Target, a Streptomyces killer toxin-like beta/gamma crystallin domain-containing protein from Nonomuraea (possibly one domain of it): MRKRSATLAAAAFALGFTGLTATPALAIDNVVCRDGAGFTEIHNEKRHCFANAGSADVYIADVYKINAGNNNITIIYGEYPNQNHNFKSIQINKWGEETFNPRIFVQDVIIK

Starting minibinder, 68 residues: QPPARSASEAARDAEEDRADYIELRSLLSQIRQLLAGGAGDSPEFDQTEENLLRFIRRVEEKNKARAQ

Here is the predicted structure of the unmutated complex.
């Protein structure tokens, strides 16, 4: 609502955050990869880099490597893309790297 | 190799797997809400994540037993 009067808009900002805080949550998302930035990386045919603490349904197939970066992470994954019932988890400590030989299907990523 | 099961056992396994997936999504939704609210360092997050990991371990053990 308010939109143009600065004083009332600032107060309404504080009160009106309910929809913004609930809806546009910043979740883990693809960001431009940068060496040394400490991003979590998930590697398949592409290099997927994630910033921001959070949890996201990523559904990335054919993953062969995960670097935790500067984060303690939990990965929920399956061995095959179409096998929701055979899910597993792995925790990877900061700067840890895990490789997967057969490749995995990553369902969810949790960055603390 | 996938476990060999009778038709009735396969149907029961499918029901259990559906229930397990629903529970997984529920726990992940709780995790997501806690992190979006900035509660990732809270005891509540720690408890919820521990519950998630313990639950997934139970699913892993069940799948190992089925595969024998």
């Amino acid at each position: 609502m308010r939109k143009r009067s600065a004083t009332l808009a600032a107060a309404a900002f504080a009160l009106g955050f309910t929809g913004l805080t609930a809806t546009p949550a910043l979740a883990i998302d693809n960001v431009v990869c940068r060496d040394g930035a400490g991003f979590t990386e998930i590697h398949n045919e592409k290099r997927h880099c994630f910033a921001n603490a959070g949890s996201a349904d990523v559904y990335i197939a054919d993953v062969y490597k995960i670097n935790a970066g500067n984060n303690n992470i939990t990965i929920i994954y399956g061995e095959y893309p179409n096998q929701n019932h055979n899910f597993k988890s792995i925790q990877i400590n900061k700067w840890g790297e895990e490789t997967f030989n057969p490749r995995i299907f990553v369902q969810d990523v949790i960055i603390k | 190799q996938p476990p060999a099961r009778s038709a009735s056992e396969a149907a029961r396994d499918a029901e259990e797997d559906r229930a397990d997936y629903i529970e997984l999504r529920s726990l992940l939704s709780q995790i997501r809400q806690l992190l979006a609210g900035g509660a990732g360092d809270s005891p509540e997050f720690d408890q919820t994540e521990e519950n998630l990991l313990r639950f997934i371990r139970r699913v892993e053990e069940k799948n190992k037993a089925r595969a024998q």

The binder lays two helices across the target's strands and loops. The site offers hydrophobic I76, F87 and I110, acidic D57 and D108, basic K112, and a loop spanning N84 to F87. All structures and outcomes here are computed predictions, untested by experiment.

## Round 1: E15A, D17N, I56V

Problem: In binder helix 1, E15 has no steady partner and D17 rests on target H85. In helix 2, I56 touches target I76, F87, K88 and S89. What follows from E15A, D17N and I56V?

Solution: The trio is expected to hurt greatly, so the starting sequence remains the working design. No reliable bound arrangement emerges, leaving the cause unclear.

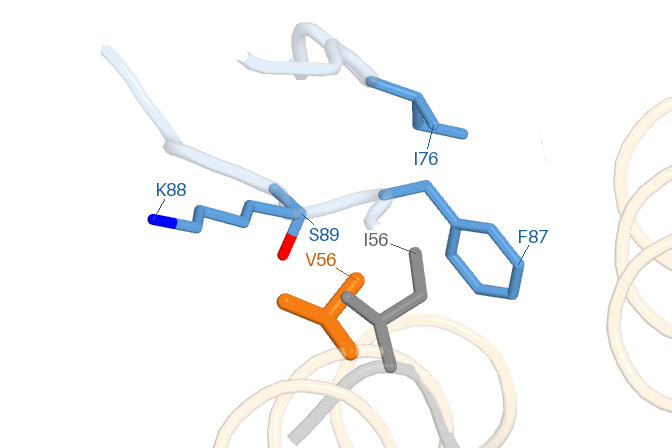
I56V overlaid on the earlier pose near target I76, F87, K88 and S89, with the old side chain gray, the new orange and target residues blue. Here and below, any dashes link polar atoms that lie close in one sampled model; a bond that most other predictions lack is treated as absent in the text.

## Round 2: E60Q, N63Y

Problem: In helix 2, E60 lies against target K88 and N63 hydrogen-bonds to target N86. How do E60Q and N63Y fare?

Solution: Little change is expected, and neither is kept. Q60 still meets target K88, while Y63 leans on target H85 and N86, perhaps offsetting the lost hydrogen bond.

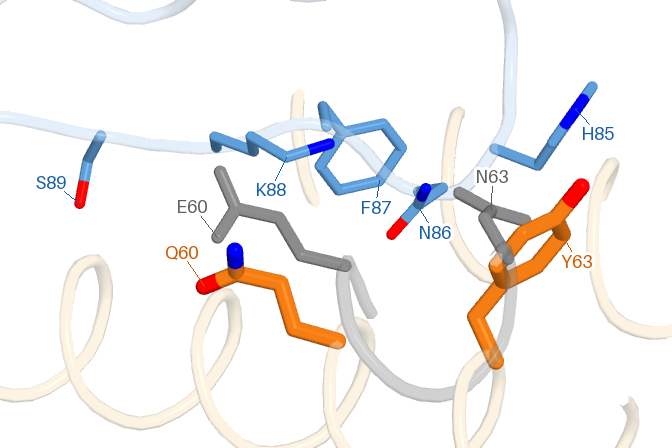
E60Q and N63Y beside target H85 through S89.

## Round 3: I56V

Problem: Binder I56 touches target I76, F87, K88 and S89. What does I56V, one carbon smaller, do alone?

Solution: It is expected to help and enters the working design. Valine gives up target I76 but keeps the other partners, so it may fit more comfortably. The setback in round 1 therefore seems to involve the other substitutions.

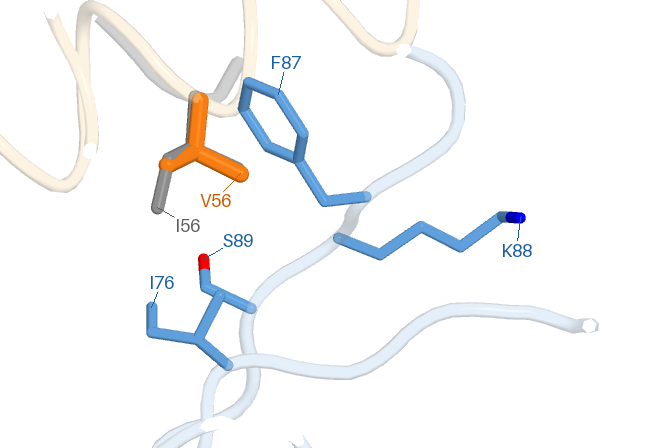
I56V among target I76, F87, K88 and S89.

## Round 4: L24R

Problem: L24, in helix 1, covers target I76 and F87. What happens when L24R puts a charge there?

Solution: Arginine is expected to hurt, so leucine stays. R24 retains target F87 and hydrogen-bonds to Q107 but leaves I76, and that lost hydrophobic contact probably outweighs the new bond.

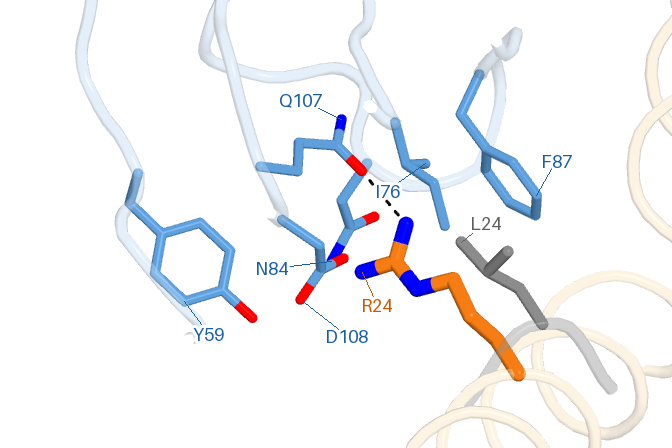
L24R with target I76, F87, Q107 and D108.

## Round 5: F45M, L53Y

Problem: In helix 2, F45 meets target K112 and L53 meets target Q91. What if F45M removes one ring while L53Y adds another?

Solution: This pair is expected to hurt badly and is dropped. The binder cannot be placed with confidence, so contacts cannot tell us which substitution matters.

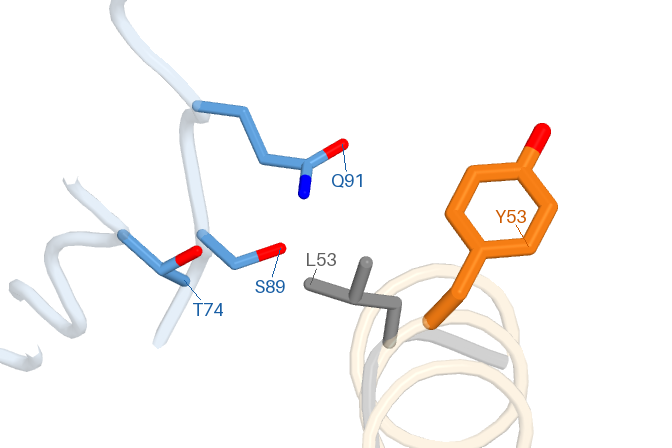
L53Y overlaid on the earlier pose near target T74, S89 and Q91.

## Round 6: R18E, F45Y

Problem: R18, in helix 1, lacks a steady partner, and binder F45 lies against target K112. How do R18E, a charge reversal, and F45Y, an added hydroxyl, play out?

Solution: Together they are expected to help, and both are carried forward. E18 has no steady partner either, Y45 keeps target K112, and binder E49 loses its hydrogen bond to target T74. These contacts do not explain the gain.

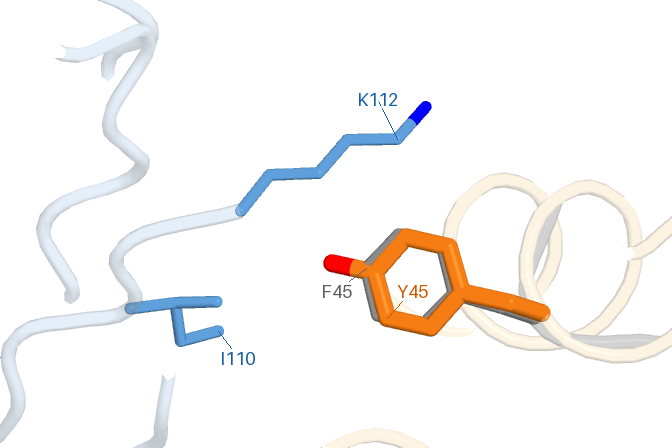
F45Y beside target I110 and K112.

## Round 7: F55L, V56I

Problem: Binder F55 and V56 share target F87, with V56 also touching target K88 and S89. What comes of F55L with V56I?

Solution: They are expected to hurt severely and are discarded. No dependable pose appears. Restoring isoleucine undoes an earlier gain, and losing the ring beside target F87 may add to the cost.

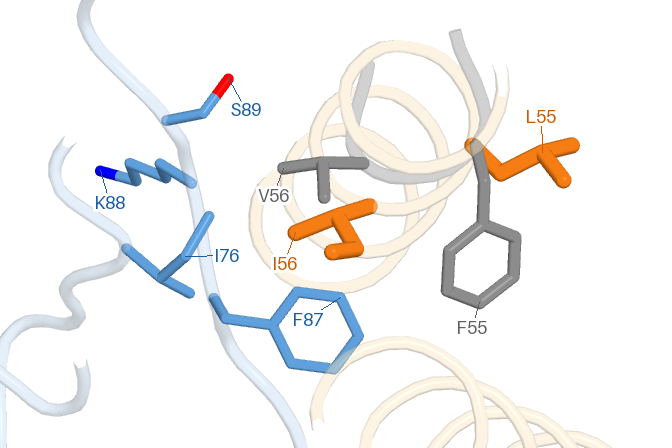
V56I and F55L overlaid on the earlier pose near target I76, F87, K88 and S89.

## Round 8: N63F

Problem: Binder N63 now both touches and hydrogen-bonds to target N86. What does N63F do?

Solution: It is expected to hurt greatly, and the working design keeps asparagine. Phenylalanine cannot make that hydrogen bond, but the pose is uncertain and tyrosine is tolerated in round 2, so the cause is unresolved.

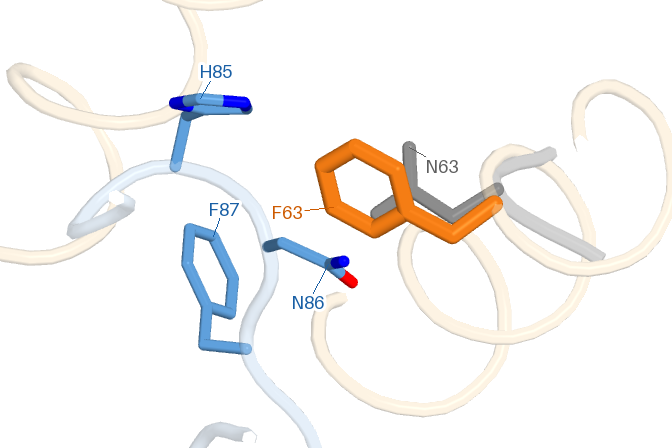
N63F overlaid on the earlier pose near target H85, N86 and F87.

## Round 9: A36G

Problem: A36, in helix 1, only grazes target A25. How does A36G fare?

Solution: Glycine is expected to hurt and is rejected. It makes no steady contact, though the likelier cost is its flexibility, which tends to destabilize helices.

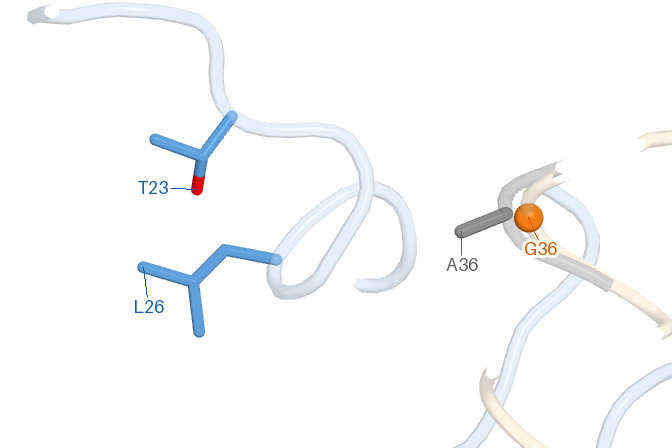
A36G with target T23 and L26.

## Round 10: V59F

Problem: V59, in helix 2, sits against target F87. What happens when V59F enlarges it?

Solution: The ring is expected to hurt considerably, so valine remains. F59 reaches target H85 as well as F87, but binder L24 loses target I76 and binder F55 loses target F87. Despite gains elsewhere, the bulk seems to disturb the hydrophobic center.

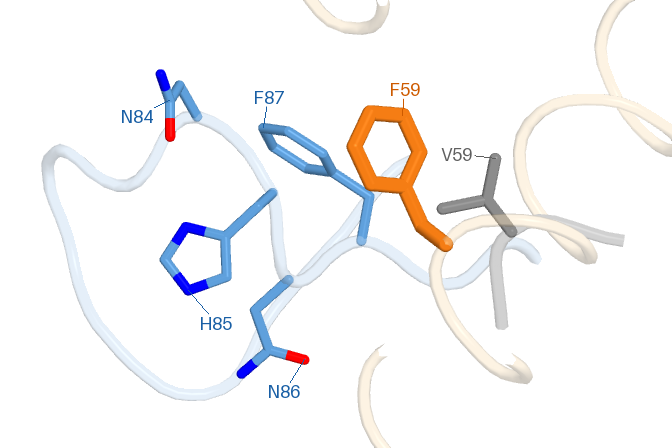
V59F against target N84 through F87.

## Round 11: D46S

Problem: D46, in helix 2, forms a salt bridge with target K112. What is the effect of D46S?

Solution: The expected effect is negligible, and aspartate stays. Serine loses the bridge, which may be dispensable because binder E49 also pairs with that lysine.

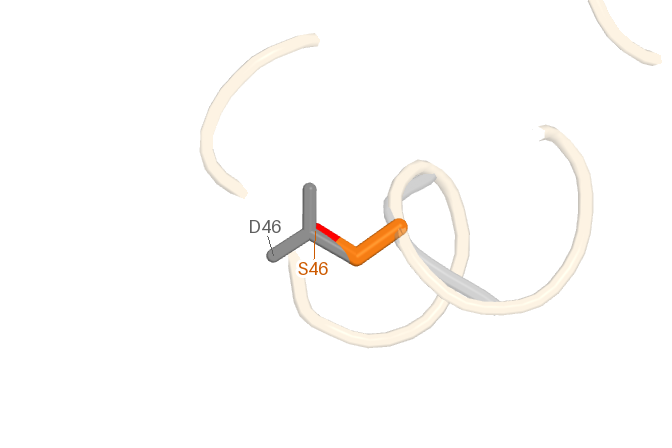
D46S with the old binder overlaid on the new pose and no target residue close enough to draw.

## Round 12: L24K

Problem: Binder L24 still covers target I76 and F87. How does L24K compare?

Solution: Lysine is expected to perform about equally and is not adopted. It keeps both partners, adding a hydrogen bond to target Q107 and a salt bridge to target D108. Unlike arginine it preserves the I76 contact, which may explain why it is tolerated.

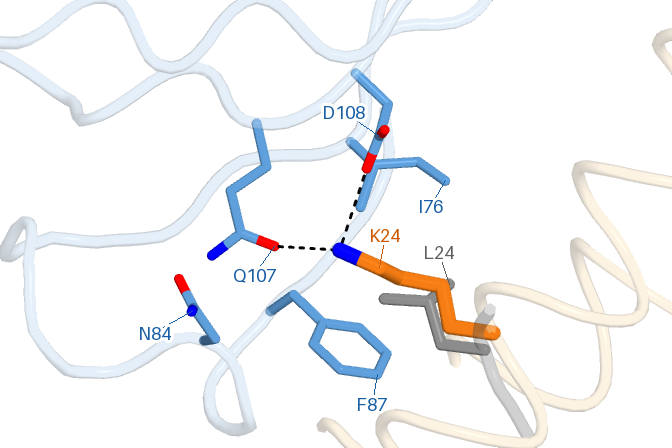
L24K with target I76, F87, Q107 and D108.

## Round 13: I31Y, L35M, Y45Q

Problem: Binder I31, L35 and Y45 touch target I110, G54 and K112, respectively. What do I31Y, L35M and Y45Q bring?

Solution: The set is expected to hurt sharply and is left behind. Y31 and M35 keep their partners, with M35 adding target A53, but Q45 loses steady contact. Removing the ring from target K112 is a plausible cause, though it is not isolated.

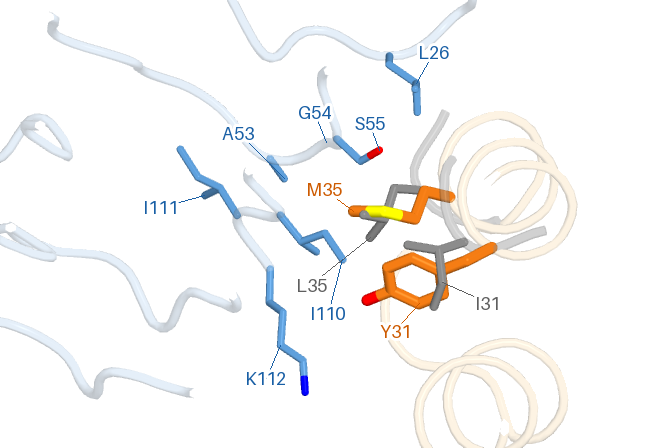
L35M and I31Y near target A53, G54, I110 and K112.

## Round 14: D17S, L24F, L35T

Problem: Along helix 1, D17 meets target H85, L24 meets target I76 and F87, and L35 meets target G54. What about D17S, L24F and L35T?

Solution: These are expected to hurt greatly, and none is kept. Their partners persist, and S17 adds a backbone hydrogen bond with target H85, but binder I31 leaves target I110. The altered shapes may shift the helix.

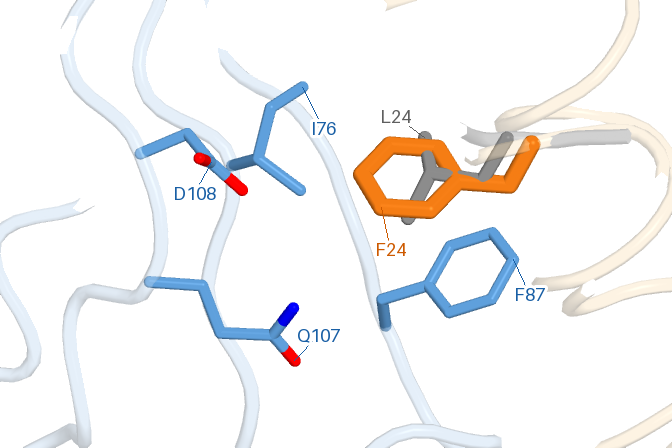
L24F with target I76, F87, Q107 and D108.

## Round 15: D17N, R25F, I31T

Problem: Binder R25 forms salt bridges with target D57 and D108, while binder D17 and I31 touch target H85 and I110. How do D17N, R25F and I31T fare?

Solution: The combination is expected to hurt badly and is set aside. N17 and T31 keep their partners, but F25 merely brushes target Y59 and Q107. The lost charge pairing is the leading suspect, although the other substitutions may contribute.

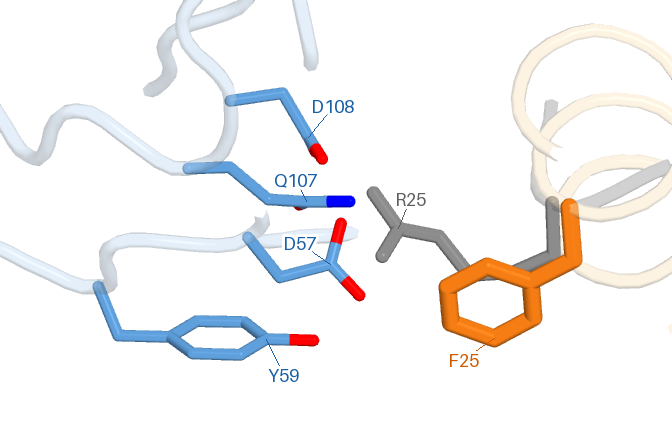
R25F near target D57, Y59, Q107 and D108.

## Round 16: R32K, E50S, N63F

Problem: Binder R32 touches target S55, hydrogen-bonds to its backbone and pairs with target D57. Binder E50 has no steady partner, and N63 bonds to target N86. What results from R32K, E50S and N63F?

Solution: Together they are expected to help, and all join the working design. K32 keeps only its packing against target S55, F63 covers target H85 and N86, and binder E18 and Y21 newly engage H85. Fuller coverage of that loop may be the reason, but N63F alone is expected to hurt, so credit belongs to the combination.

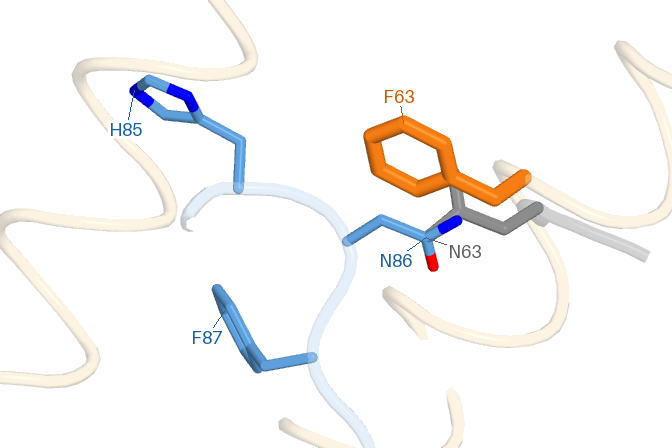
N63F beside target H85, N86 and F87.

## What this target wants

The best design carries R18E, R32K, F45Y, E50S, I56V and N63F, and is predicted to be far better than the start: QPPARSASEAARDAEEDEADYIELRSLLSQIKQLLAGGAGDSPEYDQTESNLLRFVRRVEEKFKARAQ

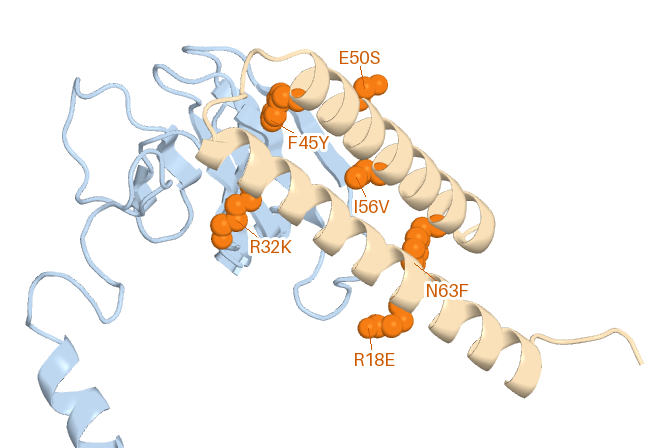
The final complex, with the target pale blue, the binder pale orange and side chains that differ from the start as orange spheres.

The predictions favor a closely fitted hydrophobic center: binder L24 over target I76 and F87, binder L28 and I31 on target I110, and binder F55 with the small V56 and V59 around target F87. At its edges, they favor positive R25 facing target D57 and D108, and aromatic Y45 with acidic E49 at target K112. The target's H85 loop is met by binder D17, E18, Y21 and F63, the last favored only alongside K32 and S50.

They argue against extra bulk at binder positions 56 and 59, arginine at 24 and glycine at 36. Removing the charge at 25 or the rings at 45 and 55 also looks risky, though that evidence comes only from combined substitutions.